Scientist: How does a nanobody grip a small acidic protein at a site where carboxylates lie beside hydrophobic side chains? Burying a charge is costly without a partner, while nonpolar surface favors being covered.

Colleague: That is the problem with this largely helical face of Yersinia acyl carrier protein. Every structure and outcome here is a computed prediction, with no binding measurements behind it.

Scientist: The target sequence is MSVTDRSDNILYVDILQWLQKNLVMITNCPLSKINPDARLILDLHIDSLEILELVIEVEKKTAKPLADDVWLQWNTINDIVEYIMLTKVTE

The starting nanobody is QVQLQESGGGLVQAGGSLKLSCTASGLTFRLYNMGWFRQIARKKREFVASIRRFSGSANYLDSVKGRFIISRDDAKNTLYLQMNSLKPEDTAVYYCAATRRLGPGRSEEDYDYWGQGTQVTVSS

Structure prediction before any mutation:
């Protein structure tokens, strides 16, 4: 395993934990249901207002505006973590 | 230019195993979601497996789940497919595919780059 692979793994876990904490606060969904492959709508029952609140928090996290065609494609927790990862590893 | 090159195909008896490799060049491999597809005769390419960048989370076609294992080695720019308990119905040309899109898709249209394929033939 390369140094880059270990750094990515640490960053992935950090971002996942950040997202989980924010989703608990936005949705009151229990942390135990917010798994990486959980689907935002079908598994977590997140509504459109909660999605928009999440978009705002992600924009703050990345310090970048979030295009509608990006967040509209989010299906799972991992989709959001991957987006944030890409903004960090390509800076 | 982006190039994906599959290898490891061949002829194997039913119940046997093969490990496919796909070496990538011309892209930053760790930033790509990767997948394996297969084409049986003149049918459309069928999704076999995918693996996410970063997390390594994998998805499988139901009929191969438990028999096939997708993996990646980002340091070697290489994608793998370990195929166990092979059946004659697994006979196909296997293709490696790559995309920068969020969430690995299960359709050909979701992937931007493709290899040239490697033949897997499973005899009864």
């Amino acid at each position: 395993m390369s140094v880059t692979d270990r750094s990515d793994n640490i960053l992935y876990v950090d971002i996942l934990q950040w997202l989980q904490k924010n989703l608990v606060m936005i949705t009151n969904c229990p942390l135990s249901k917010i798994n990486p492959d959980a689907r935002l709508i079908l598994d977590l029952h997140i509504d459109s207002l909660e999605i928009l609140e999440l978009v705002i928090e992600v924009e703050k996290k990345t310090a970048k505006p979030l295009a509608d065609d990006v967040w509209l494609q989010w299906n799972t927790i991992n989709d959001i973590v991957e987006y944030i990862m890409l903004t960090k590893v390509t800076e | 230019q982006v190039q994906l090159q599959e290898s490891g195909g061949g002829l194997v008896q039913a119940g046997g195993s093969l490990k496919l490799s796909c070496t990538a060049s011309g892209l930053t491999f760790r930033l790509y979601n990767m997948g394996w597809f297969r084409q049986i005769a003149r049918k459309k390419r069928e999704f076999v497996a995918s693996i996410r960048r970063f997390s390594g989370s994998a998805n499988y076609l139901d009929s191969v789940k438990g028999r096939f294992i997708i993996s990646r080695d980002d340091a070697k720019n290489t994608l793998y497919l370990q195929m166990n308990s092979l059946k004659p119905e697994d006979t196909a040309v296997y293709y490696c595919a790559a995309t920068r899109r969020l969430g690995p898709g299960r359709s050909e249209e979701d992937y931007d780059y493709w290899g040239q394929g490697t033949q897997v033939t499973v005899s009864s």

Numbering runs sequentially along each chain, without an antibody scheme. How do they meet?

Colleague: The binder's CDR2 loop puts Arg52 against the target's Asp79 and Glu82, Arg53 against Glu82 and Leu86, and Phe54 across Glu82, Met85, Leu86 and Val89. In CDR1, Arg30 pairs with target Asp8; in CDR3, Leu102 rests on target Tyr83. Each variant alters the binder and is compared with the baseline, the best design so far.

Scientist: True or false: threonine 28 to isoleucine, alanine 58 to threonine and arginine 100 to leucine together change binding very little.

Colleague: False; predicted binding deteriorates sharply. Positions 28 and 58, in CDR1 and CDR2, make no lasting contact either way. Position 100 in CDR3 stops grazing target Leu86, and binder Arg52 loses target Thr76 and Asn78. These modest changes don't identify a culprit.

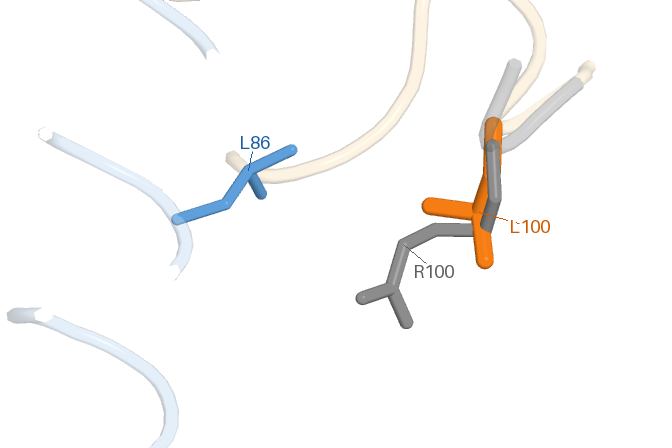
Arginine 100 to leucine near Leu86, with the old side chain gray, the new one orange and target residues blue. In every panel, a dashed line is a polar contact in that particular model; a bond that most other predictions lack is treated as absent in the text.

Scientist: Does the arginine 53 to leucine variant bind less or more avidly?

Colleague: Much less avidly, in the prediction, with no reliable docking position. Leucine could plausibly cover target Leu86 but cannot replace the salt bridge to Glu82, which suggests the charge matters.

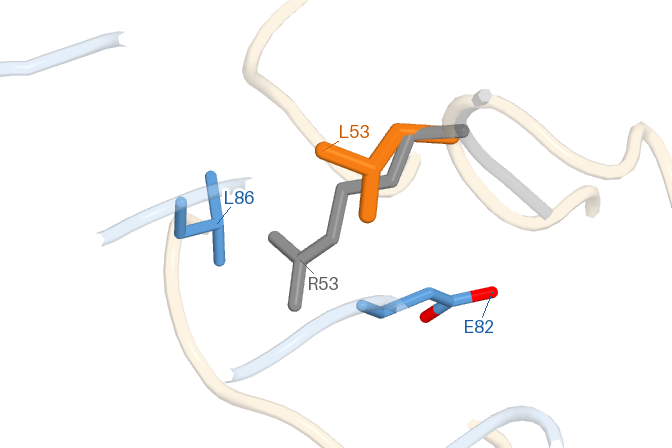
Arginine 53 to leucine beside target Glu82 and Leu86.

Scientist: Is it bad news to combine leucine 31 to serine, arginine 53 to phenylalanine and leucine 102 to asparagine?

Colleague: Yes, predicted binding suffers badly, and the placement is uncertain. The Glu82 salt bridge is again impossible, and the leucines covering target Leu86 and Tyr83 become polar. Any of these could contribute.

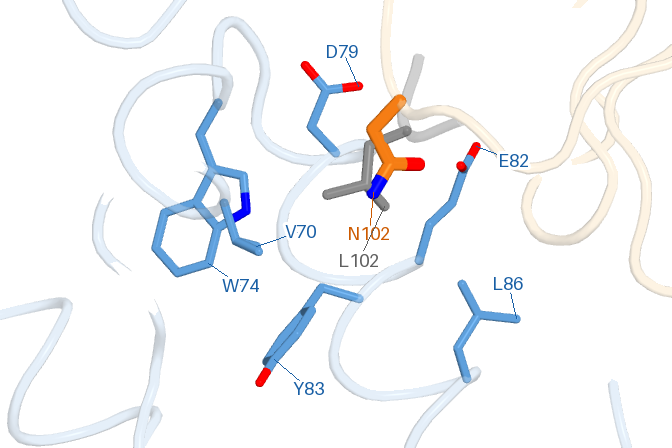
Leucine 102 to asparagine, overlaid on the baseline pose, near target Asp79, Glu82, Tyr83 and Leu86.

Scientist: Is asparagine 33 to tryptophan an upgrade or a downgrade?

Colleague: Neither; a predicted sideways move. Both side chains at this CDR1 position only brush target Glu82. Binder Leu102 picks up target Val70, but the baseline stands.

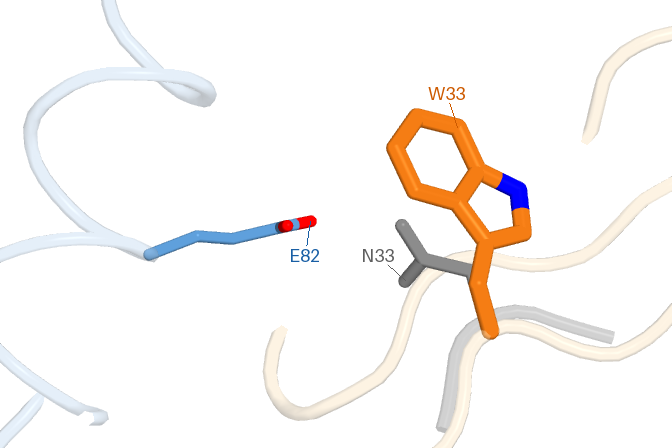
Asparagine 33 to tryptophan near target Glu82.

Scientist: How does leucine 102 to isoleucine change affinity?

Colleague: Probably raises it, and this becomes the baseline. Leucine lies against target Tyr83; isoleucine also reaches Asp79 and Glu82. Branching nearer the backbone seems to fit this helix better. Packing against Glu82 also passes from binder Arg52 to Arg53.

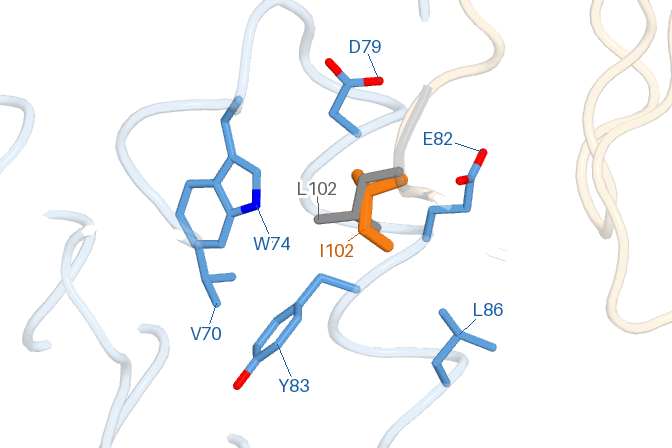
Leucine 102 to isoleucine near target Asp79, Glu82 and Tyr83.

Scientist: Do arginine 30 to histidine, serine 57 to lysine and arginine 100 to leucine help or hurt?

Colleague: They hurt greatly in the prediction, leaving no trustworthy pose. Arg30 touches target Thr4 and forms a salt bridge with Asp8, which the shorter, mostly neutral histidine would struggle to keep. But Ser57's hydrogen bond to target Asp37 and Arg100's light contacts are also at stake, so blame is unresolved.

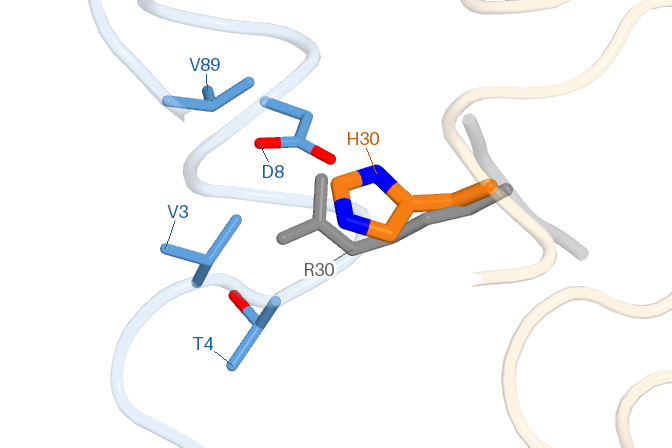
Arginine 30 to histidine near target Thr4 and Asp8.

Scientist: True or false: arginine 101 to histidine changes binding very little.

Colleague: True, as modelled. Either CDR3 residue merely skims target Glu82, so there is apparently little to lose. Arg101 stays.

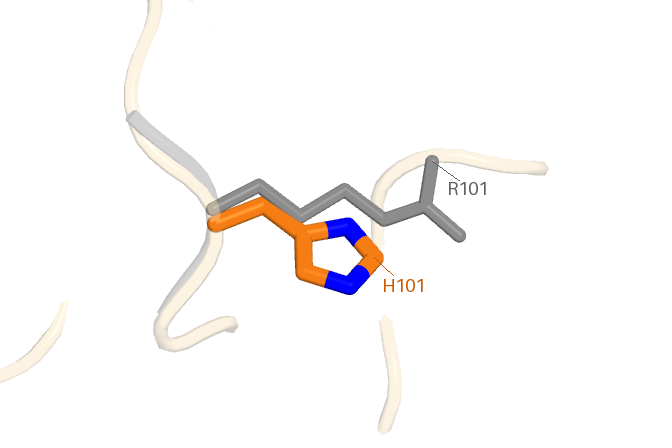
Arginine 101 to histidine, with no target residue close enough to draw.

Scientist: With arginine 100 to asparagine, arginine 101 to asparagine and glycine 103 to leucine, is binding less or more avid?

Colleague: Far less avid, by prediction, and no dependable complex emerges. The arginines touch the target only lightly, but Gly103's backbone hydrogen-bonds to target Glu82. A side chain there might distort CDR3, though losing two positive charges could also matter.

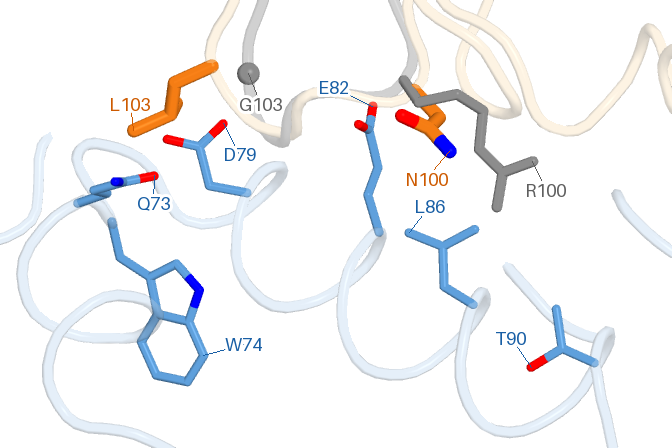
Glycine 103 to leucine and arginine 100 to asparagine near target Glu82, Leu86 and Thr90.

Scientist: Is serine 57 to arginine bad news?

Colleague: No, the predicted news is neutral. The CDR2 hydrogen bond to target Asp37 becomes a salt bridge, with added packing on Pro36. Binder Phe54 and Arg72 gain contacts too, while Arg52 loses target Thr76 and Asn78. The changes may offset each other; the baseline holds.

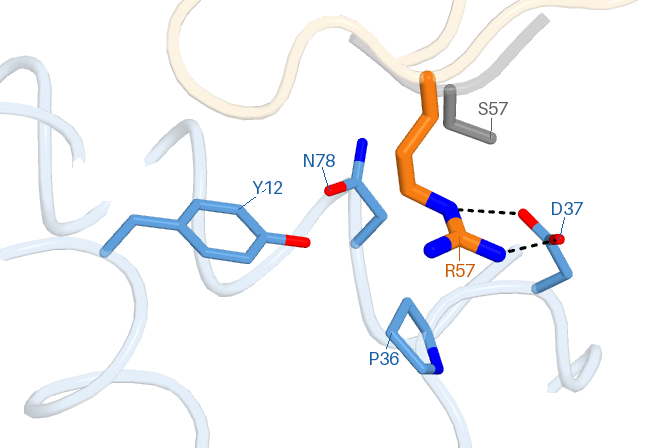
Serine 57 to arginine beside target Pro36 and Asp37.

Scientist: Serine 55 to tyrosine, serine 57 to phenylalanine and proline 104 to aspartate: upgrade or downgrade?

Colleague: A predicted upgrade, and all three carry forward. Tyr55 keeps target Tyr12 and adds Pro36. Phe57 trades the hydrogen bond for packing against target Pro36, Asp37 and Asn78. Position 104 in CDR3 stays clear of the target. The binder shifts, bringing Phe54 onto target Asp8 and Tyr12, while Asn33 and Arg52 lose hydrogen bonds. Aromatic rings plausibly cover this patch better than serines, but no substitution earns individual credit.

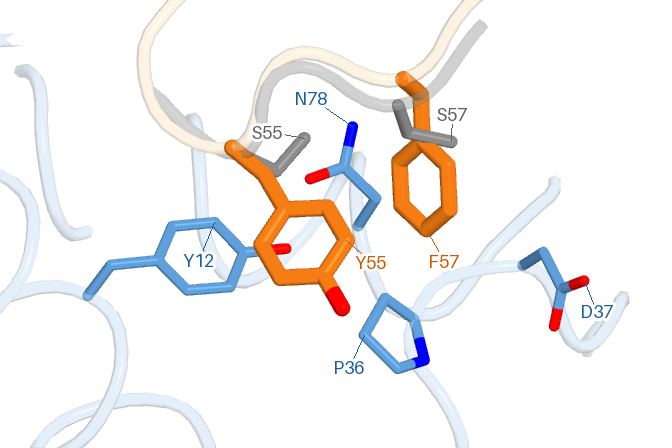
Serine 55 to tyrosine and serine 57 to phenylalanine near target Tyr12, Pro36, Asp37 and Asn78.

Scientist: What does asparagine 33 to threonine do to affinity?

Colleague: Probably raises it, so Thr33 joins the baseline. Asparagine grazes target Glu82, whereas threonine has no persistent contact. The benefit looks indirect: binder Leu31, Arg53 and Ile102 gain packing on target Leu86, Glu82 and Tyr83 respectively, although Ile102 leaves Gln73 and Trp74.

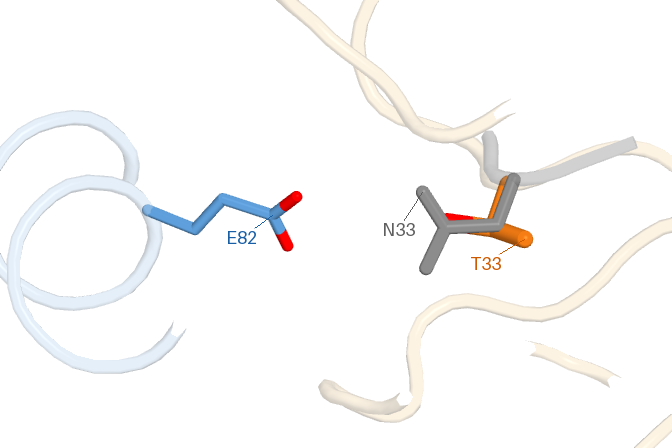
Asparagine 33 to threonine near target Glu82.

Scientist: Do leucine 31 to isoleucine, phenylalanine 54 to leucine and isoleucine 102 to glutamate help or hurt?

Colleague: They hurt predicted binding severely. Ile31 loses target Leu86, and Leu54 gains Val89 but gives up Tyr12 and Glu82. Glu102 loses the snug fit against target Asp79, Glu82, Tyr83 and Leu86, perhaps repelled by the acids. The binder moves, and both its Tyr55 and Phe57 leave target Pro36. The causes are entangled.

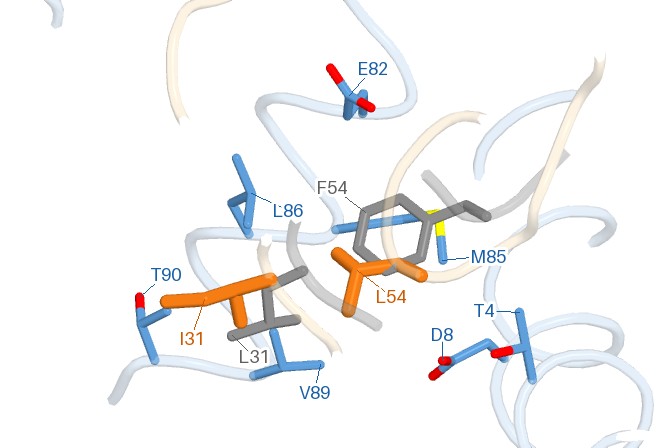
Phenylalanine 54 to leucine and leucine 31 to isoleucine near target Glu82, Met85, Leu86 and Val89.

Scientist: True or false: arginine 53 to proline, isoleucine 102 to leucine and aspartate 104 to proline change binding very little.

Colleague: False; modelled binding falls steeply. Pro53 still touches target Glu82, but without the salt bridge or the Leu86 contact. Leu102 retains only target Tyr83, and position 104 remains out of contact. This agrees with the single substitutions at 53 and 102.

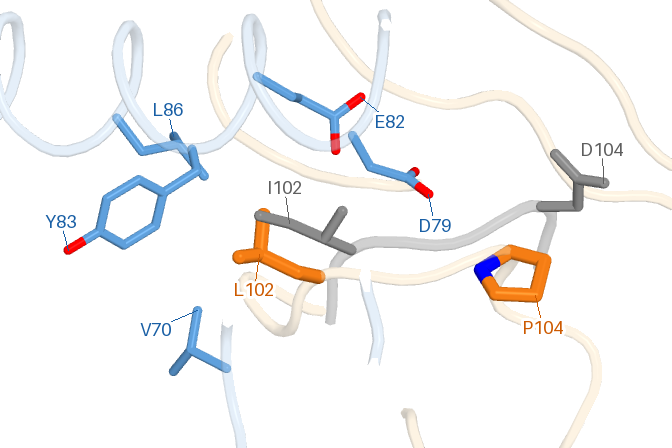
Isoleucine 102 to leucine and aspartate 104 to proline near target Asp79, Glu82, Tyr83 and Leu86.

Scientist: Does arginine 100 to leucine, on its own, bind less or more avidly?

Colleague: About equally avidly, as computed, so the baseline remains. Only a glancing contact with target Thr90 disappears. That suggests this substitution alone does not explain the earlier declines, although the surrounding sequence differs.

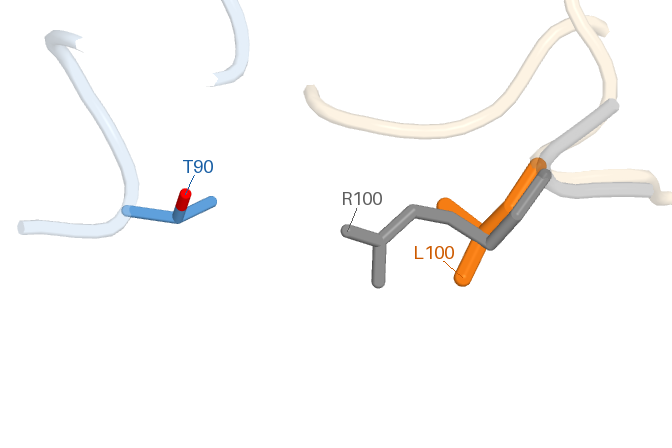
Arginine 100 to leucine near target Thr90.

Scientist: Is it bad news to combine tyrosine 32 to phenylalanine, alanine 58 to threonine and arginine 100 to leucine?

Colleague: No, good news: predicted binding rises, and all three enter the baseline. Positions 32 in CDR1 and 58 in CDR2 have no stable target contact before or after, and position 100 swaps a faint touch on target Thr90 for one on Leu86. The contacts don't explain the gain.

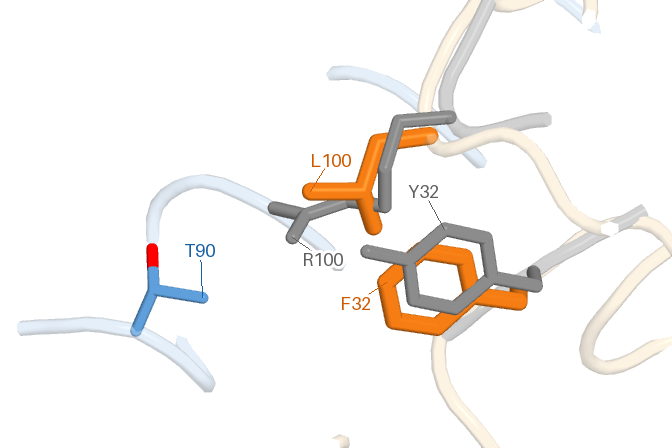
Arginine 100 to leucine and tyrosine 32 to phenylalanine, with target Thr90.

Scientist: Tyrosine 55 to threonine, leucine 100 to valine and isoleucine 102 to valine: upgrade or downgrade?

Colleague: A large predicted downgrade. Thr55 keeps target Tyr12 but loses Pro36; Val102 keeps Asp79 and Tyr83 but loses Glu82 and Leu86. Val100 still just grazes target Leu86, and binder Arg30 and Phe54 lose some packing. The smaller side chains probably lack reach, though their effects aren't separated.

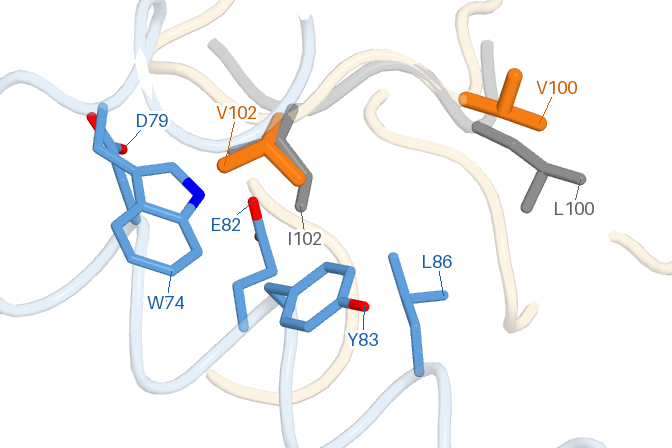
Isoleucine 102 to valine and leucine 100 to valine near target Asp79, Glu82, Tyr83 and Leu86.

Scientist: Which design is best overall?

Colleague: The one carrying Phe32, Thr33, Tyr55, Phe57, Thr58, Leu100, Ile102 and Asp104. It has a confidently modelled interface and is predicted to bind far better than the start.

Its sequence is QVQLQESGGGLVQAGGSLKLSCTASGLTFRLFTMGWFRQIARKKREFVASIRRFYGFTNYLDSVKGRFIISRDDAKNTLYLQMNSLKPEDTAVYYCAATLRIGDGRSEEDYDYWGQGTQVTVSS

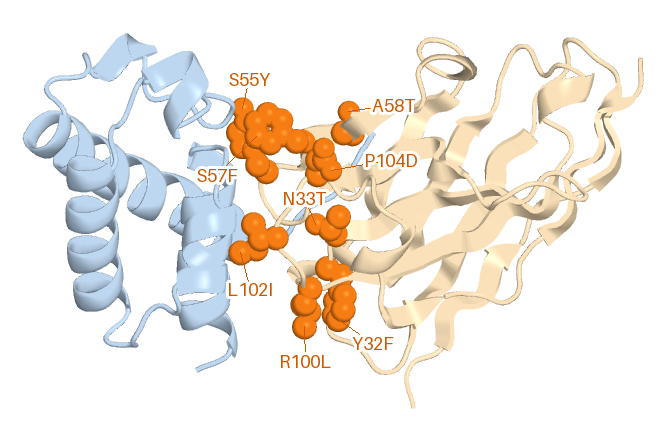
The final complex, target pale blue and binder pale orange, with side chains that differ from the start as orange spheres.

Scientist: So what does this target want from a binder?

Colleague: The predictions favor paired charges surrounded by well-fitted packing. Binder Arg53 meets target Glu82, Arg52 meets Asp79 and Glu82, and Arg30 meets Asp8; the evidence is strongest for Arg53. Isoleucine is preferred at binder position 102, spanning target Asp79, Glu82, Tyr83 and Leu86. Binder Leu31 and Phe54 cover the hydrophobic patch around target Leu86, and aromatics at 55 and 57 cover the region of target Tyr12 and Pro36, though that support comes from combined substitutions.

Threonine is favored at binder position 33, apparently indirectly, while 100 and 101 tolerate some change. The predictions argue against uncharged replacements for Arg53 and, less directly, against polar or smaller residues at 102, shrinking the aromatics, or adding bulk at Gly103. Even on this acidic target, an extra salt bridge need not improve predicted binding.